Editing an antibody Fv against a toxin-antitoxin system protein

The target is a toxin-antitoxin system protein from the Terrabacteria group.

Target sequence, possibly a single domain: MKKLISCAFNIDTACVELHFTDGSIYSINCTAVENEVADNRFQRAELDYLIYNDPLAYADLVLNGDVEAYLNAVTEYQTYEK

Starting Fv, numbered sequentially along each chain: VH: QVQLQESGPGLVKPSETLSLTCTVSGFSEDFPSIHWVRQAPGKGLEWLGVIRTWDFEYYNTPFTSRLTISVDTSKNQFSLKLSSVTAADTAVYYCARNRAFALDHWGQGTLVTVSS VL: EIVLTQSPDFQSVTPKEKVTITCRASQSVRRLFHWYQQKPDQSPKLLIKHASTSVSGIPSRFSGSGSGTDFTLTINSLEAEDAATYYCQQSLSSPYTFGQGTKLEIK

A model of the two together, with the target as the first chain:
Amino acid sequence: MKKLISCAFNIDTACVELHFTDGSIYSINCTAVENEVADNRFQRAELDYLIYNDPLAYADLVLNGDVEAYLNAVTEYQTYEK
Amino acid sequence: QVQLQESGPGLVKPSETLSLTCTVSGFSEDFPSIHWVRQAPGKGLEWLGVIRTWDFEYYNTPFTSRLTISVDTSKNQFSLKLSSVTAADTAVYYCARNRAFALDHWGQGTLVTVSS
Amino acid sequence: EIVLTQSPDFQSVTPKEKVTITCRASQSVRRLFHWYQQKPDQSPKLLIKHASTSVSGIPSRFSGSGSGTDFTLTINSLEAEDAATYYCQQSLSSPYTFGQGTKLEIK
């Protein structure tokens, strides 16, 4: 059974990295995700909060493709800065 | 097609351990999150806990000493064990998939009766 | 723990009328708030996610609104098949919590 050894943000690479017992590694480029999905500064801040405080929740959202819906749901103030 | 199905014994004696399995299929995501919810007869919904991606679990406070939620990814099976049961634990038990923080697919539920 | 209080607990309604169910949270849950429908002897079914987002396969007569602490589920032009118990739920913080339920019956 594959288990997670670590999940953490690597500031040198700007990636959330997941390391597993079978030697596999998942690496999520946080800058690329923000550029793809965040529409304003509040959504960027929410992603940064997850990256710093709950990188596993961040990884779950990104890998399952739900991140835009989540960002719209957790921000109570939105600006149209597109 | 996403499907979840609970299974286990329908009758459990007081003080024993209730043990349930949730078998899942049709998930496209690599890292599913499975929640357990129960409903006593004629009552509302009670959230029991979750096992998140990669074997991380959280339990509702009243259950922290009695509840264990686990996963066997090789069999697409999630398990719930509740120890030291009483009549108050009689309920329909559901497993449900969480996606983007909403429980979007539920199993059909399985009734567990705690009776001597 | 965030407590959700629904209103009303029970309502008997006439077909084709508009029905409004409300839910109040003890603290802000932003928009991490959802509505479920449960018919007798069935599993709950997700109706509205993230306060107001429609769910595939759910009739358009169901809509949700609100943010923060006050949320509303609206059924425009009630159908007989809508007789069920409705639950609100928050997922901002663990433990996830449900409202006590609102039972709708058809007159």

The structures and binding effects described here, however plausible, are computed and have not been measured.

1. Problem: The starting design is the first baseline. Its light-chain S28 has no stable contact with the target. What does S to R at position 28 do? Solution: Predicted affinity is lower, so the baseline stands. The mutant cannot be placed reliably on the target, which leaves the drop unexplained.

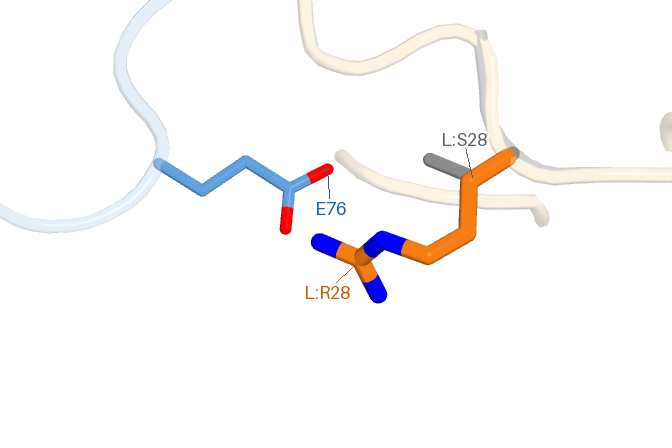
Light-chain S to R at position 28, overlaid on the earlier pose near target E76, with the old side chain gray, the new one orange and the target blue. These views use one predicted model apiece and draw its polar contacts as dashes; the discussion ignores those that don't recur across predictions.

2. Problem: The heavy-chain edits are T to N at position 53 and F to L at position 101. T53 has no lasting contact, while F101 rests against target L61 and Y70. How does the mutant fare? Solution: Predicted affinity is about the same, and neither edit is kept. N53 finds no steady partner. L101 keeps target Y70 and trades L61 for D66, to which its backbone hydrogen-bonds, perhaps offsetting the loss.

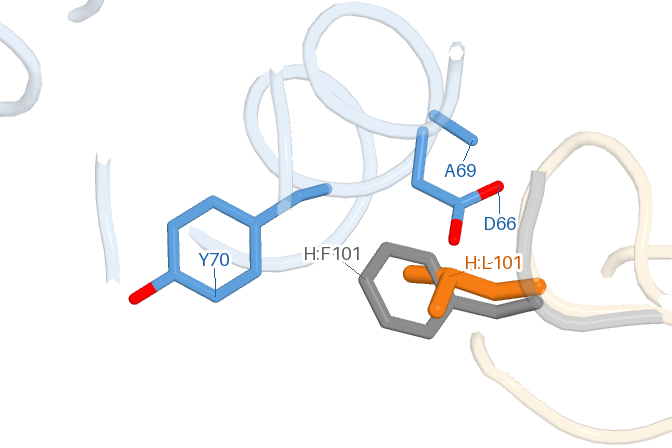
Heavy-chain F to L at position 101 near target D66, A69 and Y70, with the old binder overlaid on the new pose.

3. Problem: What if the heavy-chain ring against target L61 and Y70 is replaced, by F to R at position 101? Solution: The mutant has lower predicted affinity and is dropped. Its pose is uncertain, but a charge probably suits this hydrophobic patch poorly.

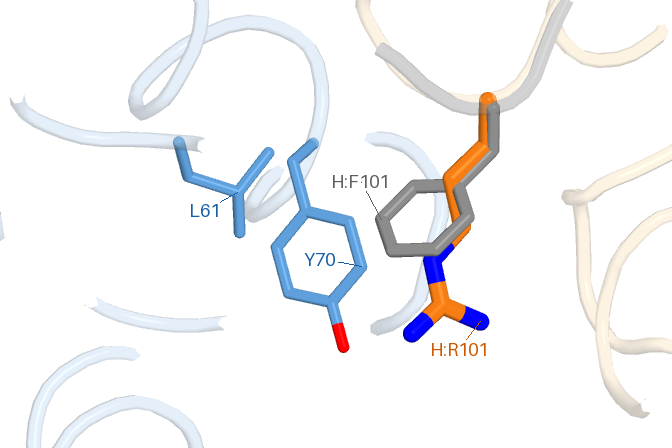
Heavy-chain F to R at position 101, overlaid on the earlier pose beside target L61 and Y70.

4. Problem: Heavy-chain R52 has no steady partner, and heavy-chain A100 touches target D66, bonding to it through the backbone. What follows from R to Y at position 52 with A to T at position 100? Solution: Predicted affinity is higher, and this mutant becomes the baseline. The pose shifts: Y52 lies against target L56 and D60, T100 meets target L61 and D66, and heavy-chain F101 reaches target A57. The added packing may explain the gain, though neither edit can be credited alone.

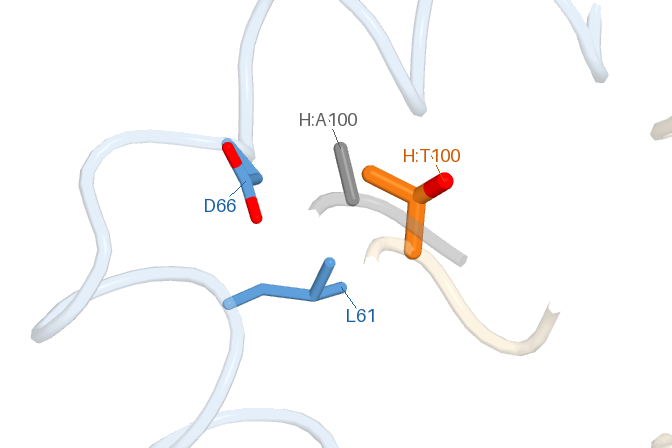
Heavy-chain A to T at position 100, with target L61 and D66.

5. Problem: Heavy-chain W54 sits among target L4, L18, F20, L56 and L63, and its backbone hydrogen-bonds to that of L4. What is the effect of W to L at position 54? Solution: Predicted affinity is much lower, so W54 stays. No dependable pose emerges. Leucine is hydrophobic too, but is likely too small to cover the surface that the indole does.

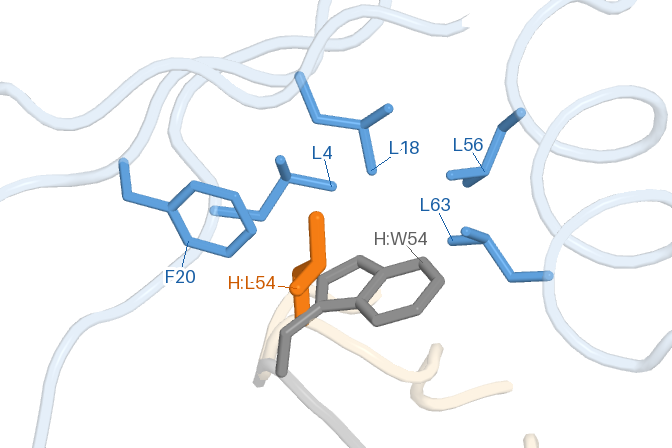
Heavy-chain W to L at position 54, overlaid on the earlier pose among target L4, L18, F20, L56 and L63.

6. Problem: This mutant pairs heavy-chain Y to S at position 52 with light-chain R to L at position 31. Y52 touches target L56 and D60, while R31 lies along target V74 and Y77 and hydrogen-bonds to the A73 backbone. What happens? Solution: Predicted affinity is far lower, and the baseline holds. Lost packing at either site could be responsible, but the pose is too uncertain to tell.

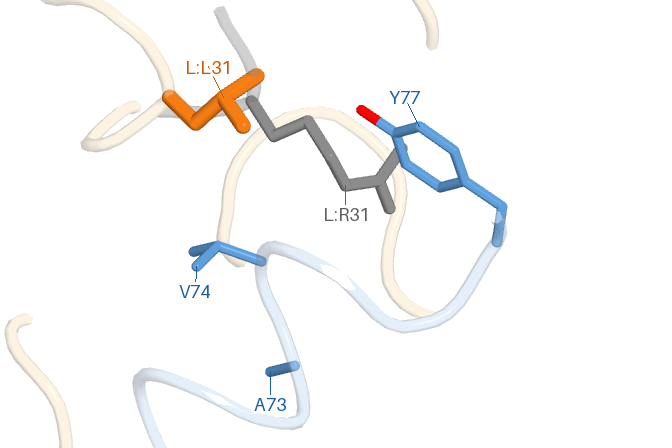
Light-chain R to L at position 31, with target A73, V74 and Y77.

7. Problem: Light-chain S94 makes no consistent contact. How does S to R at position 94 compare? Solution: Predicted affinity is much higher, and R94 joins the baseline. It forms a salt bridge with target D54, while heavy-chain R99 and T100 gain hydrogen bonds to the backbones of target N64 and D66, respectively. The long, positive side chain probably reaches an acid that serine cannot.

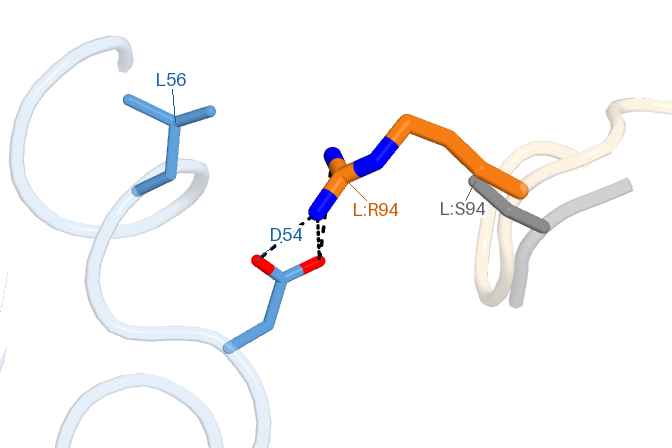
Light-chain S to R at position 94, with target D54 and L56.

8. Problem: Heavy-chain Y52 leans on target L56 and D60. What does Y to N at position 52 do? Solution: The edit gives lower predicted affinity and is set aside. N52 only grazes target L56, suggesting that a short amide cannot replace the ring's broad face.

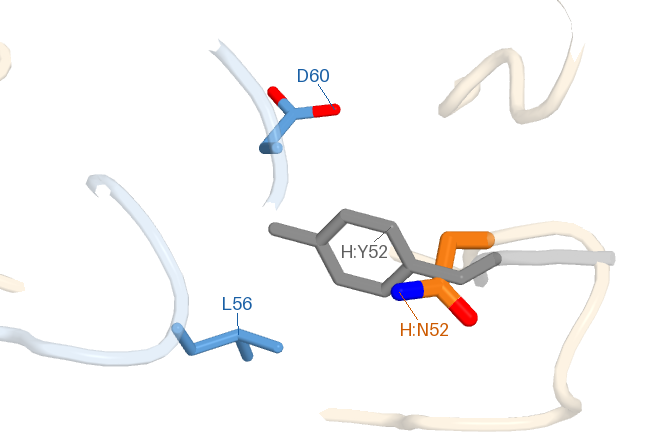
Heavy-chain Y to N at position 52, with target L56 and D60.

9. Problem: Heavy-chain W54 now contacts target L4, L18, F20 and L63, and light-chain R31 contacts target V74 and Y77. What comes of W to L at position 54 together with R to L at position 31? Solution: Predicted affinity is much lower, and both edits are discarded. Light-chain L31 keeps its neighbours, but heavy-chain L54 loses target L4 and L18. That points toward position 54 without isolating it.

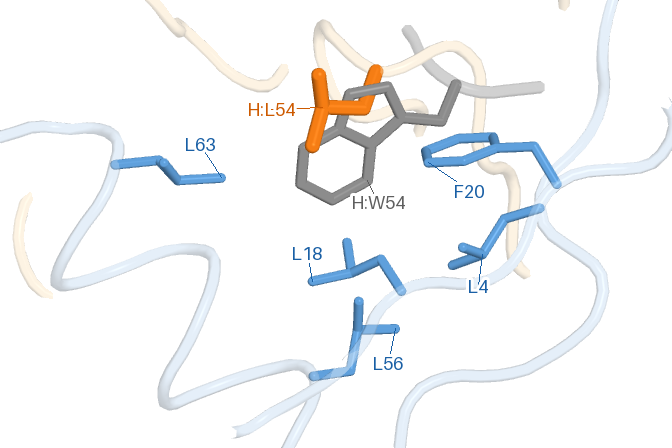
Heavy-chain W to L at position 54, with target L4, L18, F20, L56 and L63.

10. Problem: How does heavy-chain Y to S at position 52 fare alone, where the ring meets target L56 and D60? Solution: Predicted affinity is far lower, so Y52 remains. Serine holds no stable contact, probably because it is too short to span the gap.

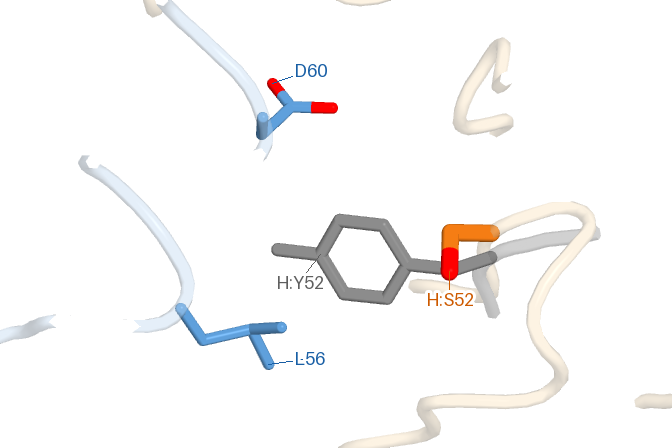
Heavy-chain Y to S at position 52, with target L56 and D60.

11. Problem: On this baseline, what does heavy-chain W to L at position 54 do alone, at the site touching target L4, L18, F20 and L63? Solution: The mutant has much lower predicted affinity and is not kept. Leucine retains target F20 and L63 but loses L18 and L4, including the backbone hydrogen bond. The large indole seems both to fill this patch and to hold the backbones together.

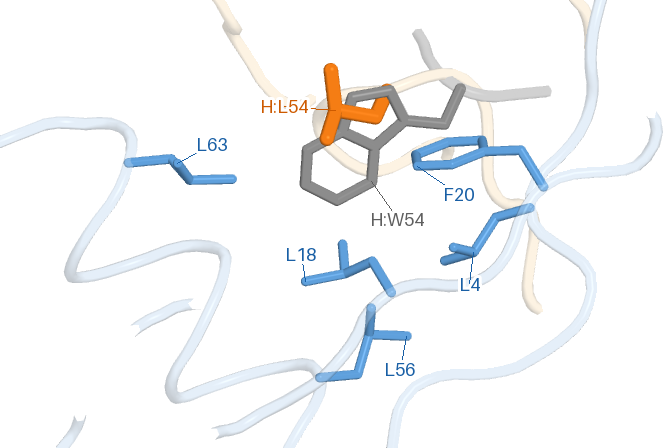
Heavy-chain W to L at position 54, among target L4, L18, F20, L56 and L63.

12. Problem: Light-chain R31 runs alongside target V74 and Y77. What about R to L at position 31 by itself? Solution: Predicted affinity is lower, and R31 stays. Leucine touches only target V74 here. Arginine's reach or polarity may matter, but leucine keeps target Y77 in mutant 9, so that lost contact is an uncertain explanation.

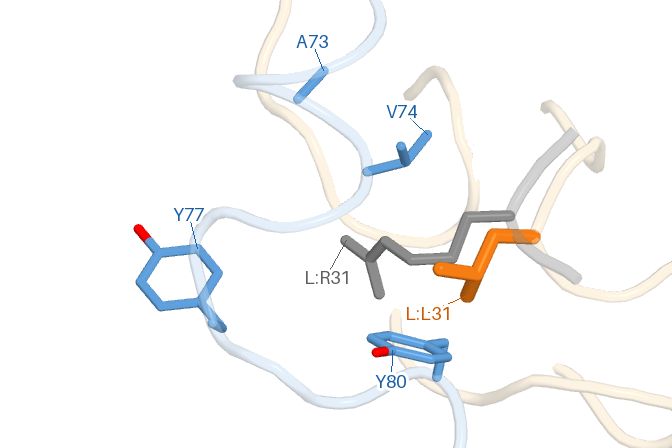
Light-chain R to L at position 31, with target A73, V74, Y77 and Y80.

13. Problem: Heavy-chain T100 hydrogen-bonds to the target D66 backbone and touches target Y70. What results from T to R at position 100? Solution: Predicted affinity is much lower, leaving the baseline as it is. R100 touches target D66 without the hydrogen bond, and heavy-chain R99 loses its bond to target N64. Although its charge complements D66, arginine is probably too bulky here.

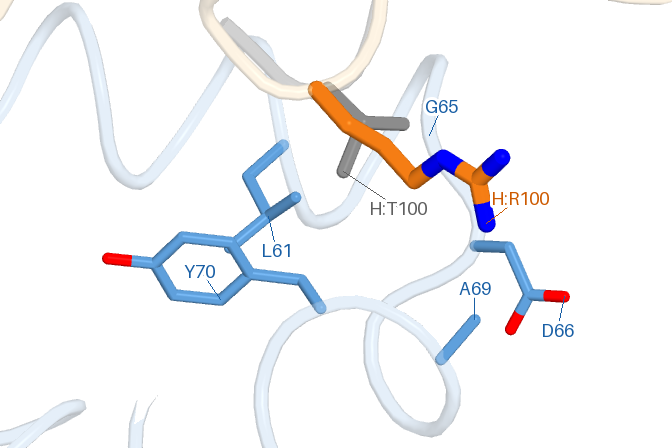
Heavy-chain T to R at position 100, with target L61, G65, D66, A69 and Y70.

14. Problem: Heavy-chain T100 engages target D66 and Y70, and heavy-chain F101 nestles among target L50, A57, L61 and Y70. What do T to A at position 100 and F to L at position 101 do together? Solution: Predicted affinity is far lower, and neither is retained. A100 contacts target D66 and bonds to it through its own backbone, while L101 keeps only target Y70. Reduced hydrophobic contact is a plausible cause, but the edits are not separated, and leucine is tolerated in mutant 2, before the pose shift.

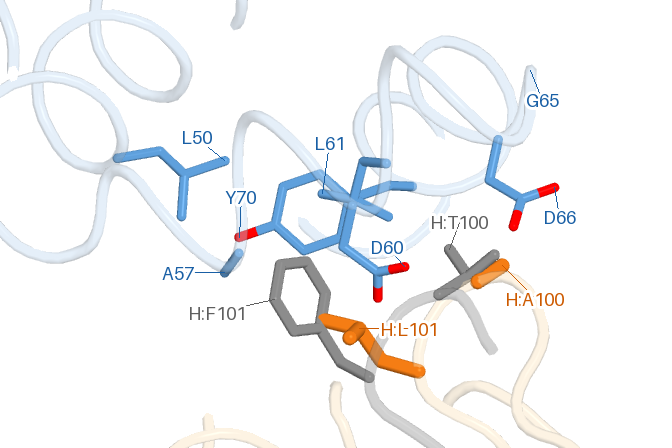
Heavy-chain T to A at position 100 and F to L at position 101, with target residues including L50, A57, L61, D66 and Y70.

15. Problem: What is the effect of heavy-chain T to Y at position 100, where threonine meets target Y70 and the D66 backbone? Solution: With much lower predicted affinity, the mutant is dropped. Y100 keeps the hydrogen bond and touches target G65, D66 and Y70, so the contacts do not explain the loss. Crowding by the ring is one possibility.

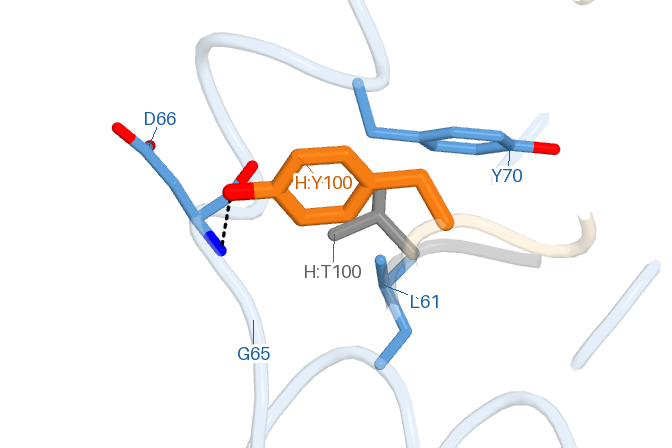
Heavy-chain T to Y at position 100, with target L61, G65, D66 and Y70.

16. Problem: Heavy-chain D30 and S33 just brush target N64 and D60, respectively. What follows from D to E at position 30 with S to N at position 33? Solution: Predicted affinity is essentially unchanged, and the baseline stands. The E30 backbone hydrogen-bonds to target N64, and N33 to target D60. These bonds may do little more than replace bonds to water.

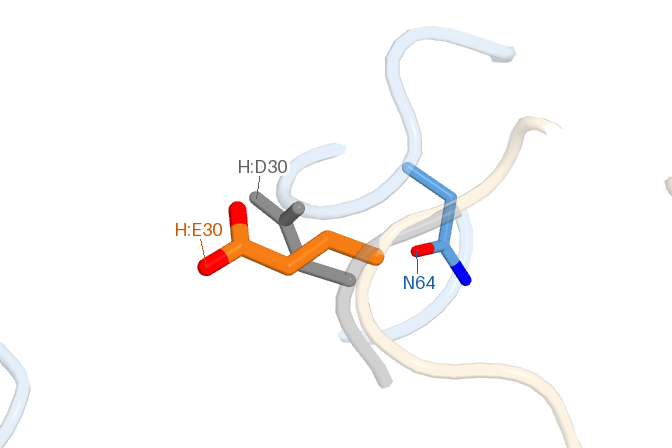
Heavy-chain D to E at position 30, with target N64.

17. Problem: Heavy-chain D55 rests against target K3. What does D to Y at position 55 do? Solution: Predicted affinity stays about level, so D55 remains. Tyrosine spreads over target M1, K2 and K3, but covering a possibly mobile chain end may be worth little.

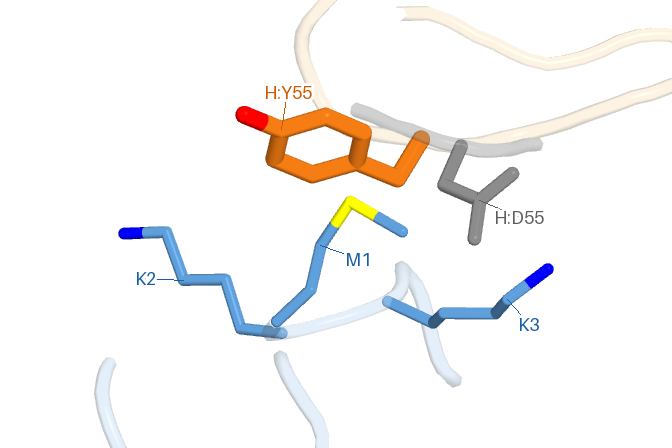
Heavy-chain D to Y at position 55, with target M1, K2 and K3.

18. Problem: Heavy-chain T100 touches target Y70 and bonds to the target D66 backbone. How does T to N at position 100 compare? Solution: Predicted affinity is higher, and N100 enters the baseline. It preserves the hydrogen bond and lies against target D66 in place of Y70, while heavy-chain D55 and T73 pick up target M1. A compact amide probably fits this loop better than threonine, without the bulk of arginine or tyrosine.

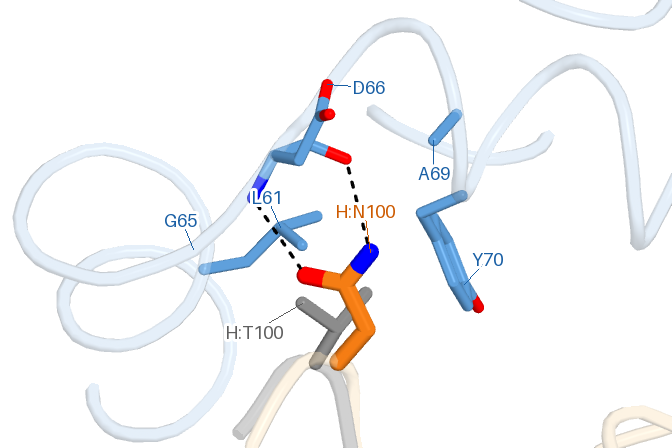
Heavy-chain T to N at position 100, with target L61, G65, D66, A69 and Y70.

Mutant 18 is the best design overall, with much higher predicted affinity than the start. It carries heavy-chain R to Y at position 52, heavy-chain A to N at position 100 and light-chain S to R at position 94.

Final sequence: VH: QVQLQESGPGLVKPSETLSLTCTVSGFSEDFPSIHWVRQAPGKGLEWLGVIYTWDFEYYNTPFTSRLTISVDTSKNQFSLKLSSVTAADTAVYYCARNRNFALDHWGQGTLVTVSS VL: EIVLTQSPDFQSVTPKEKVTITCRASQSVRRLFHWYQQKPDQSPKLLIKHASTSVSGIPSRFSGSGSGTDFTLTINSLEAEDAATYYCQQSLSRPYTFGQGTKLEIK

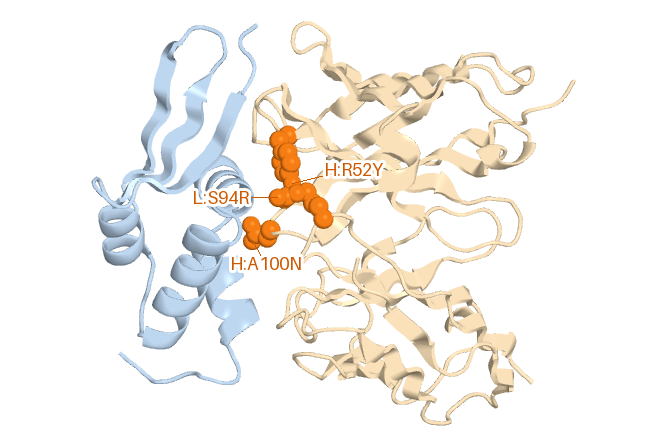
The final complex, with the target pale blue, the binder pale orange and side chains that differ from the start as orange spheres.

Against this target, the predictions favor an aromatic heavy-chain core: W54 on the hydrophobic patch around target L4, L18, F20 and L63, Y52 across target L56 and D60, and F101 among target L50, A57, L61 and Y70. At heavy-chain position 100 they favor a compact polar side chain that bonds to the target D66 backbone, with asparagine the best of those tried. They also favor light-chain R94 opposite target D54 and light-chain R31 along target V74 and Y77.

The predictions argue against shrinking heavy-chain Y52 or W54, adding a bulky side chain at heavy-chain position 100, and placing arginine at heavy-chain position 101 or light-chain position 28. Extra contacts from heavy-chain positions 30, 33 and 55 bring no clear gain in predicted affinity.